# Antibody recognition of a helical surface on a Terrabacter DUF6221 protein

The surface covered by this antibody Fv lay mainly along two helical stretches of a DUF6221 family protein from Terrabacter. It mixed leucine, valine and alanine side chains with charged and polar ones.

Target sequence: MRGLSEFVLARATDDEELARQYGDPGSLTSGLDWAMDVNRRVLEVDPSRLVAECEAKRRIVAEFVDAVSNYEVNVGPEGEVTRLAFVLRALALPYADHPDYQSEWRI

Starting heavy and light variable domains: VH: QVQLQQSGPDVVRPGVSVKISCKGSGYTFTDYEMHWVKQSHAKSLEWIGVIDLGEDDIKYNQKFKGKAAITVDKSSSTAYLELARLTSEDSAIYYCASATLLGGMDYWGQGTSVTVSS VL: DIVLTQSPATLSVTPGDSVSLSCRASQTVFKVLHWYQQKSHESPRLLIKYASKLLSGIPSRFSGSGSGTDFTLSINSVETEDFGMYFCQQTLFFPDTFGAGTKLELK

Predicted structure:
Amino acid sequence: MRGLSEFVLARATDDEELARQYGDPGSLTSGLDWAMDVNRRVLEVDPSRLVAECEAKRRIVAEFVDAVSNYEVNVGPEGEVTRLAFVLRALALPYADHPDYQSEWRI
Amino acid sequence: QVQLQQSGPDVVRPGVSVKISCKGSGYTFTDYEMHWVKQSHAKSLEWIGVIDLGEDDIKYNQKFKGKAAITVDKSSSTAYLELARLTSEDSAIYYCASATLLGGMDYWGQGTSVTVSS
Amino acid sequence: DIVLTQSPATLSVTPGDSVSLSCRASQTVFKVLHWYQQKSHESPRLLIKYASKLLSGIPSRFSGSGSGTDFTLSINSVETEDFGMYFCQQTLFFPDTFGAGTKLELK
Repeated sequence: MRGLSEFVLARATDDEELARQYGDPGSLTSGLDWAMDVNRRVLEVDPSRLVAECEAKRRIVAEFVDAVSNYEVNVGPEGEVTRLAFVLRALALPYADHPDYQSEWRI
Repeated sequence: QVQLQQSGPDVVRPGVSVKISCKGSGYTFTDYEMHWVKQSHAKSLEWIGVIDLGEDDIKYNQKFKGKAAITVDKSSSTAYLELARLTSEDSAIYYCASATLLGGMDYWGQGTSVTVSS
Repeated sequence: DIVLTQSPATLSVTPGDSVSLSCRASQTVFKVLHWYQQKSHESPRLLIKYASKLLSGIPSRFSGSGSGTDFTLSINSVETEDFGMYFCQQTLFFPDTFGAGTKLELK
């Protein structure tokens, strides 16, 4: 459980750092590298949308943290933790090729 | 009453290894994670690693990979921390501590002092 | 690694004073921050988990607040048994990290 929430947050941070490199007009080398890789894979992505998606993932992790904290002090149900853990597993799926990804998370 | 009882202090020479034990009682040992924490002089606390006693999954702080080895004997409810190739920088108090989920460490051992002297 | 910066390093007070101890994280840890007390020659004792949830058996003069990057431990009307070190810890990201501590001392 802790490993899953950390994984999602770490991947969001990685993606946001990449998006900010492409959104920085002073970073010619980073912009060129990203654009060439995108052209090979035929994908156009607005960096500001990628940043917004990372924020959305962080907010979903925050809901999971809330559910865990409430369950641990006997205020909230275990069922909320289980459901939100499943949502985090879904968010982790796009990162399944990352070396820190664990196969038991796959939906 | 929950107790984590650690082995006594060690004074050792550089280059040796030491093995610290931590025996848990008063709770279901396998329901908790067991953590290890180093406290240097000046009272700074450093997290060494954790073992998930239900799944035998171990994670280390990268700073301690190659220095520390965490093992467990579930039949005796005892966790172990082995420190290899000791130097003076390893002189510290070492704690075991139990925790659940994302929460803090609810229970702590009394600490084991390791002194590396030449 | 997440850096937790505690301030001040030392608080000198008389019993009956009210104090606040600060812990600032280098990036958001949501509310996954815990507070410990450590008296001379003793193990740390968990006081508060998840920023604000006081453990059973801890006196009600202790309270915690904050989320994200800024956290506060408050002691209303300090008693003589409260002197010692206070540490914050985050457990959201590996490795777990601790602040350097605040020493609460007489005078």

Numbering runs sequentially along each chain, without an antibody scheme. Residues marked heavy or light belong to the binder, and all others to the target. All structures and binding effects described here were computed, and none is an experimental finding. Each variant was compared with its parent, the best design up to that point.

## Light L92R and F94R

In CDR-L3, light L92 rested on target L9, while light F94 lay against R2 and E6, its backbone hydrogen-bonded to E6. Set against the parent, the variant was far inferior in predicted binding. It could not be placed reliably on the target. Two long cations may have suited this partly nonpolar patch poorly.

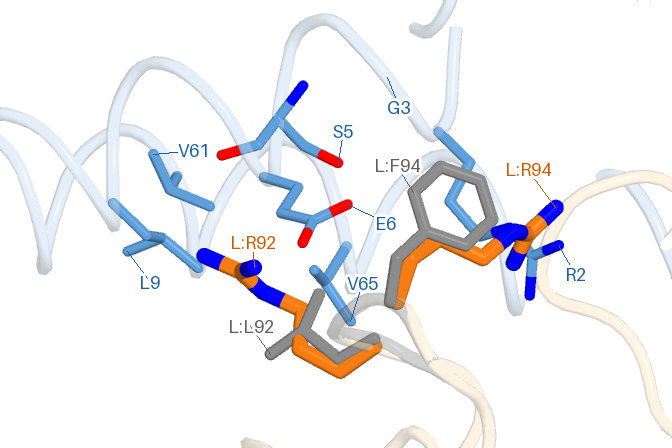
Light L92R and F94R laid onto the parent's pose near target R2, E6 and L9, with old side chains gray, new ones orange and target residues blue. These views use one predicted model apiece and draw its polar contacts as dashes; some don't hold up in repeat predictions, and the text doesn't count them.

## Light F30L and F93M

Light F30 in CDR-L1 covered target L9, R58, V61 and A62, and light F93 in CDR-L3 met E6 and L9. The computed outcome was positive for binding, and both substitutions were kept. Light L30 settled on A62 and V65, and light M93 added A10, although light F94 lost its backbone bond. Aliphatic chains may have fitted these small residues better than rigid rings.

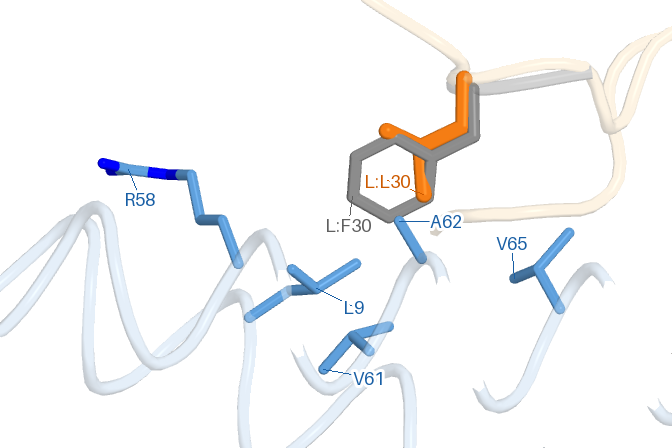
Light F30L beside target L9, R58, V61, A62 and V65.

## Heavy L101F and light Y50L

Heavy L101 in CDR-H3 touched target M1, V68, Y71 and E72. Light Y50 in CDR-L2 lay on S69 and E72, hydrogen-bonding to the latter. Relative to the parent, the prediction was worse. The phenylalanine exchanged Y71 and E72 for R2 and F64, while light L50 retained only S69. Withdrawal from E72 at both positions was a plausible cause.

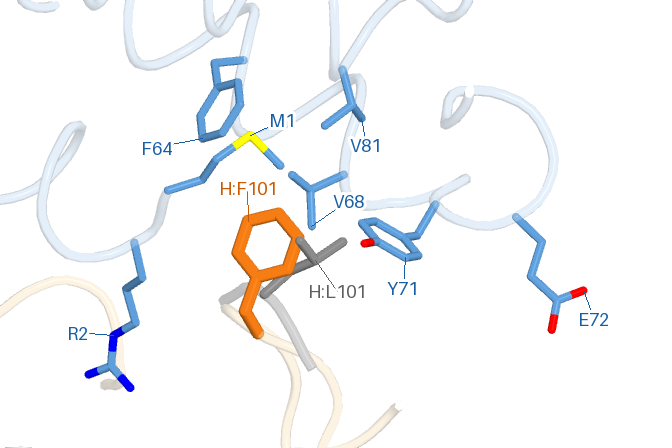
Heavy L101F among target M1, R2, F64, V68, Y71 and E72.

## Heavy L102M and light D96G

Heavy L102 in CDR-H3 contacted target R2, V65 and V68, and light D96 in CDR-L3 formed a salt bridge with R2. Modelled binding was indistinguishable from that of the parent, which was retained. The bridge vanished, but methionine reached F64 and R2 gained hydrogen bonds, possibly in compensation.

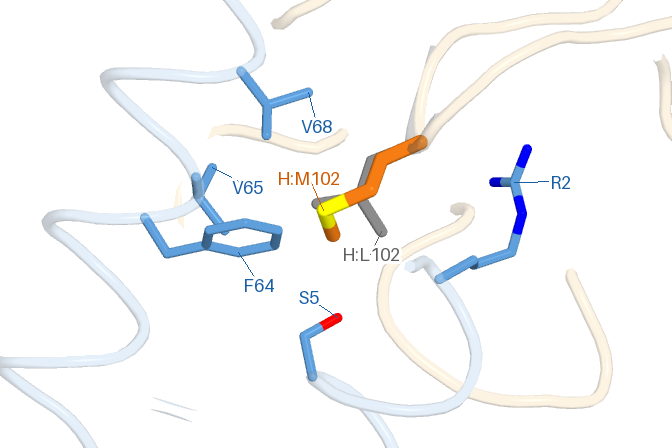
Heavy L102M with target R2, F64, V65 and V68.

## Heavy T100Y and G103L

Within CDR-H3, heavy T100 hydrogen-bonded to target E72, which heavy G103 only grazed. Computed against the parent, the result was negative for binding. Tyrosine found Y71 and leucine found V68, but the threonine's bond disappeared and heavy L101 left Y71 and E72. The added bulk probably displaced the loop.

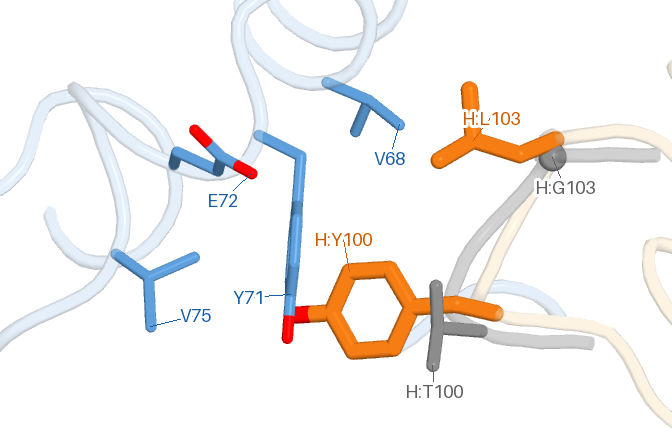
Heavy T100Y and G103L near target V68, Y71 and E72.

## Light K31Y and M93R

Light K31 in CDR-L1 lay across target V65 and D66, with a salt bridge to D66 and a hydrogen bond to S69. Light M93 covered E6, L9 and A10. The prediction came out far worse than for the parent. No dependable arrangement emerged, so the loss of lysine's charge and the arrival of arginine near L9 remained only possible causes.

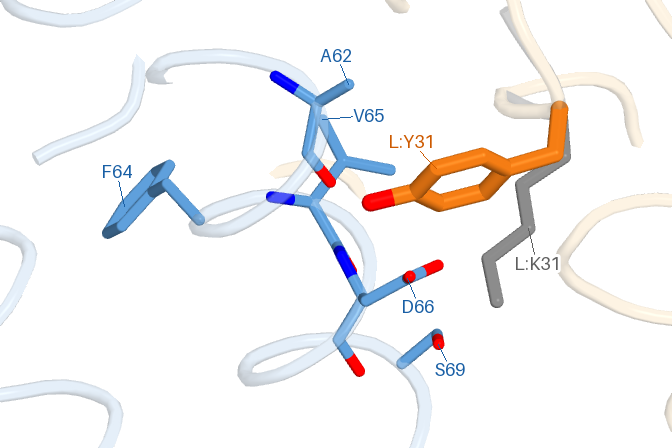
Light K31Y laid onto the parent's pose beside target V65, D66 and S69.

## Heavy L101Q and light K53M

Heavy L101 spanned target M1, V68, Y71 and E72, while light K53 in CDR-L2 leaned on S69 and V73. The variant matched the parent in predicted binding and was not adopted. Methionine preserved the lysine's contacts, whereas glutamine merely brushed the surface, suggesting that close packing at heavy 101 was dispensable.

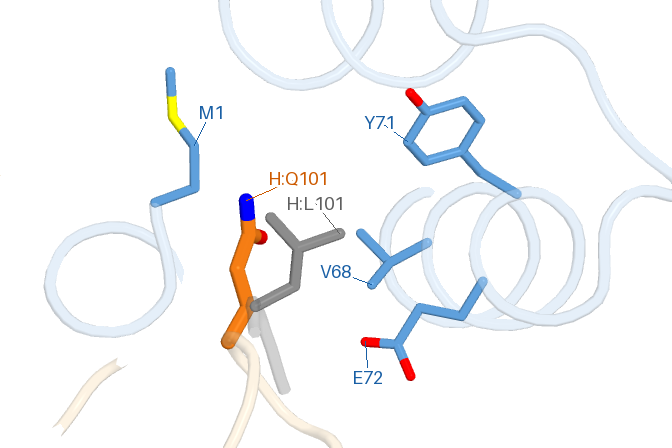
Heavy L101Q facing target M1, V68, Y71 and E72.

## Heavy L101I and light F94T

Heavy L101 again began on target M1, V68, Y71 and E72, and light F94 on R2 and E6. The computed effect on binding was favorable, making this the new parent. Isoleucine held only V68, but light T94 hydrogen-bonded to E6 through both backbone and side chain. Pairing a hydroxyl with the carboxylate may have outweighed the lost packing, though neither substitution was tested alone.

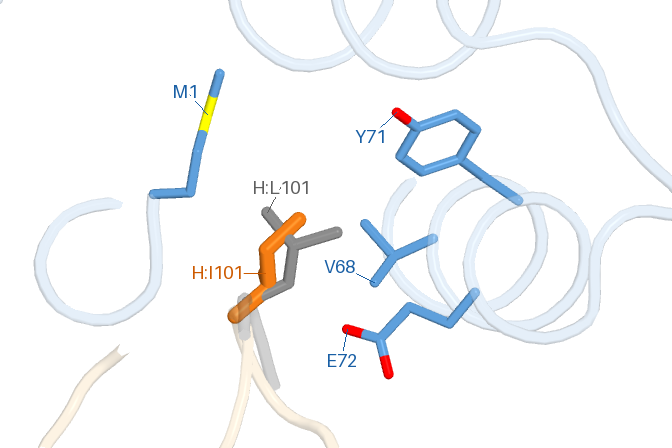
Heavy L101I alongside target M1, V68, Y71 and E72.

## Heavy E33L and light Y50W

Heavy E33 in CDR-H1 made a salt bridge with target R2, and light Y50 engaged S69 and E72. Beside the parent, the variant showed inferior predicted binding. Tryptophan kept the E72 hydrogen bond and added V65 and V68, but heavy I101 lost V68 and the bridge was gone. Either crowding or the missing charge could have been responsible.

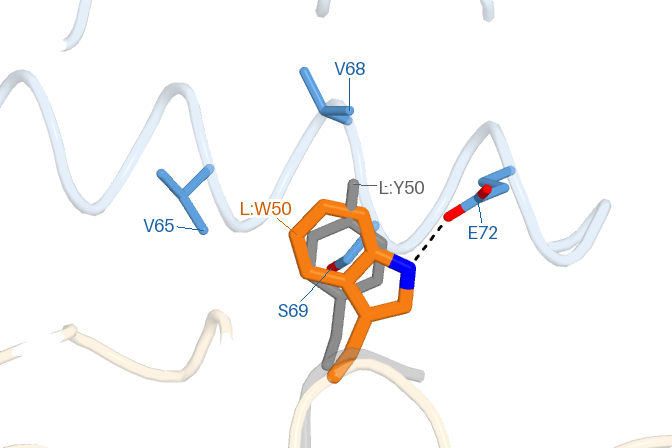
Light Y50W against target V65, V68, S69 and E72.

## Heavy L102F and light T91S

Heavy L102 now rested on target R2, which light T91 in CDR-L3 scarcely reached. The calculated outcome was flat for binding, and the parent stayed. Phenylalanine added S5, F64, V65 and V68, and serine made a backbone hydrogen bond with R2. The contacts did not explain the absence of a gain.

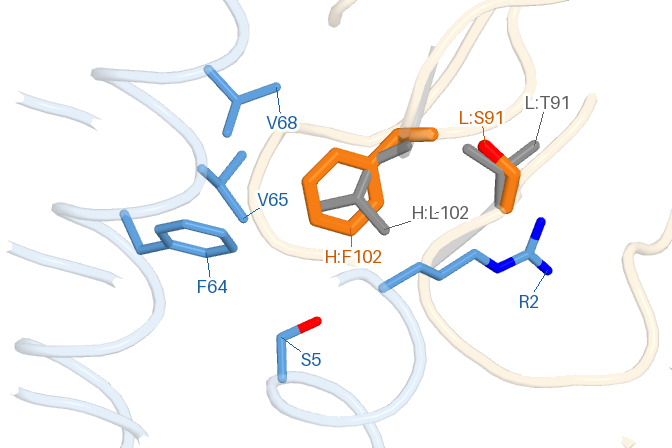
Heavy L102F and light T91S with target R2, S5, F64, V65 and V68.

## Heavy L102Q and light K31L

Heavy L102 touched target R2, while light K31 engaged V65, D66 and S69. With the parent as reference, binding was predicted to be far worse. Glutamine kept R2 and hydrogen-bonded to S5. Light L31 still met V65 and D66 but made neither the salt bridge nor the S69 bond. Those losses probably mattered, although glutamine's polarity may also have contributed.

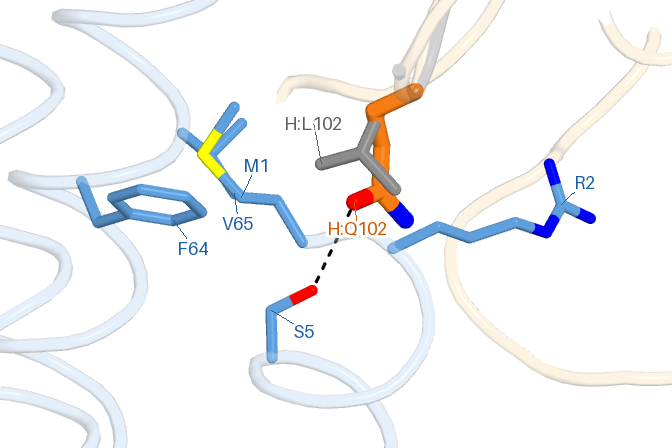
Heavy L102Q near target R2, S5, F64 and V65.

## Light K53T and T94Q

Light K53 contacted target S69 and V73 and hydrogen-bonded to N70, while light T94 gripped E6. The variant's modelled binding was inferior to the parent's. Light T53 reached only V73, and light Q94 kept the backbone bond to E6 without the side-chain one. Light K49, in the framework, also lost its salt bridge with E72. Eroded polar pairing was a likely reason.

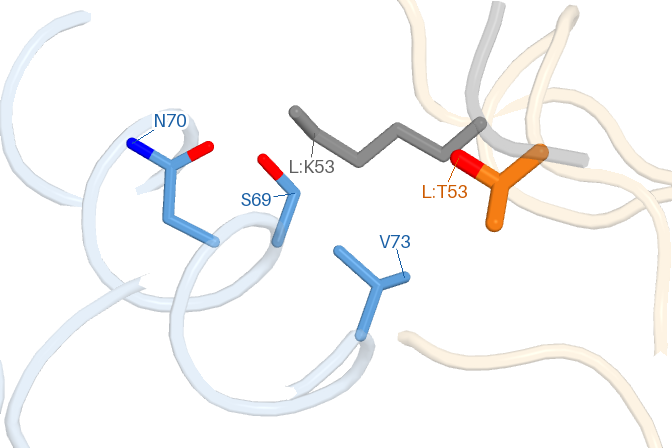
Light K53T beside target S69, N70 and V73.

## Heavy K59H and light Y50N

Heavy K59 in CDR-H2 skimmed target G3 and E6, and light Y50 held S69 and E72. The computed outcome was strongly negative for binding. Histidine met R2, but asparagine hardly reached S69 and made no bond to E72. Heavy T100 also lost its E72 bond and light K31 its packing, suggesting that the tyrosine had supported neighboring contacts.

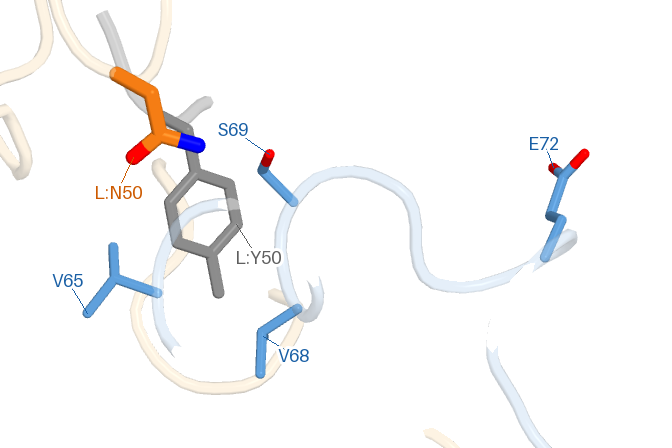
Light Y50N opposite target V65, V68, S69 and E72.

## Light Y50I and L92E

Light Y50 lay on target S69 and bonded to E72, and light L92 touched L9. Against the parent, the prediction was much worse. Isoleucine retained only S69, glutamate stayed against L9, and CDR-L1 lost packing on A62, V65 and D66. Both the missing hydroxyl and a charge beside leucine could have been costly.

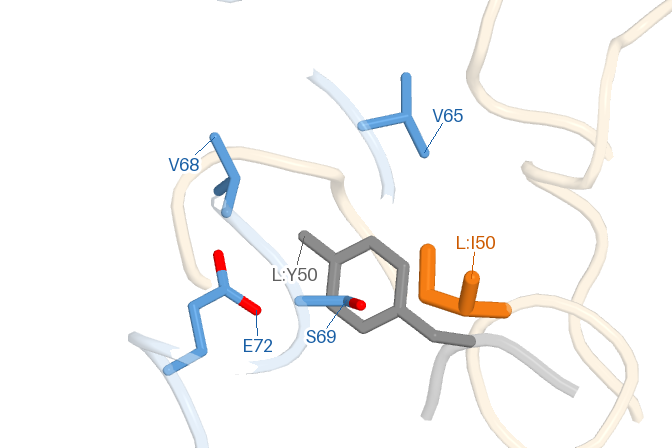
Light Y50I with target V65, V68, S69 and E72.

## Heavy H35L and light L92V

Heavy H35 in CDR-H1 had only glancing contact with target R2, and light L92 sat on L9. The variant was superior to the parent in predicted binding, and both substitutions were kept. Heavy L35 made no stable target contact, and light V92 just brushed E6 and L9. Elsewhere, CDR-H3 gained packing on M1, Y71 and E72, while heavy E33 lost its salt bridge and heavy T100 its hydrogen bond. Direct contacts did not explain the gain, which may have reflected resettling of the loops.

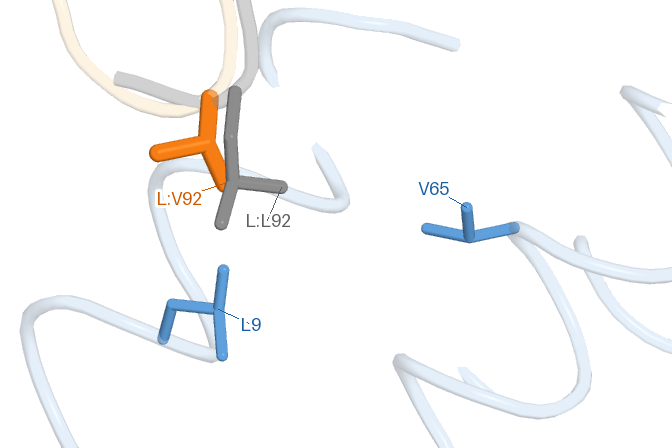
Light L92V near target L9 and V65.

## The resulting design

The best design carried heavy H35L and L101I with light F30L, L92V, F93M and F94T. It was predicted to bind far better than the starting antibody, and its interface was modelled with confidence.

Final sequences: VH: QVQLQQSGPDVVRPGVSVKISCKGSGYTFTDYEMLWVKQSHAKSLEWIGVIDLGEDDIKYNQKFKGKAAITVDKSSSTAYLELARLTSEDSAIYYCASATILGGMDYWGQGTSVTVSS VL: DIVLTQSPATLSVTPGDSVSLSCRASQTVLKVLHWYQQKSHESPRLLIKYASKLLSGIPSRFSGSGSGTDFTLSINSVETEDFGMYFCQQTVMTPDTFGAGTKLELK

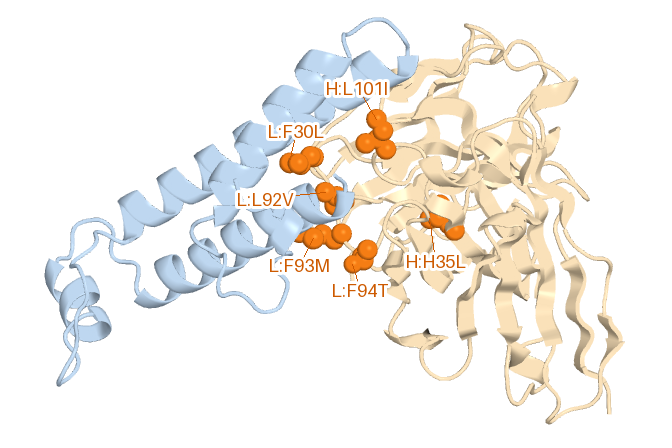
The final complex, with the target pale blue, the binder pale orange and side chains that differ from the start as orange spheres.

## What this surface favored

Because substitutions came in pairs, preferences at single positions remained inferences. Over target L9, A10 and V61, the predictions favored aliphatic side chains: leucine at light 30, methionine at light 93 and the smaller valine at light 92. Heavy I101 and L102 covered the region around V68, where several side chains were tolerated and extra contact did not reliably help.

The predictions also favored well-matched polar partners: light T94 for target E6, light Y50 and K49 for E72, and a long side chain at light 53 beside S69 and V73. Light K31 appeared worth keeping, since both variants lacking it fared far worse, although it was not among the final contacts. The bridge from light D96 to R2 appeared replaceable.

The changes to avoid, by these predictions, were charge at light 92, arginine at light 93 or 94, combined bulk at heavy 100 and 103, and replacement of light Y50, which accompanied a decline every time it was tried.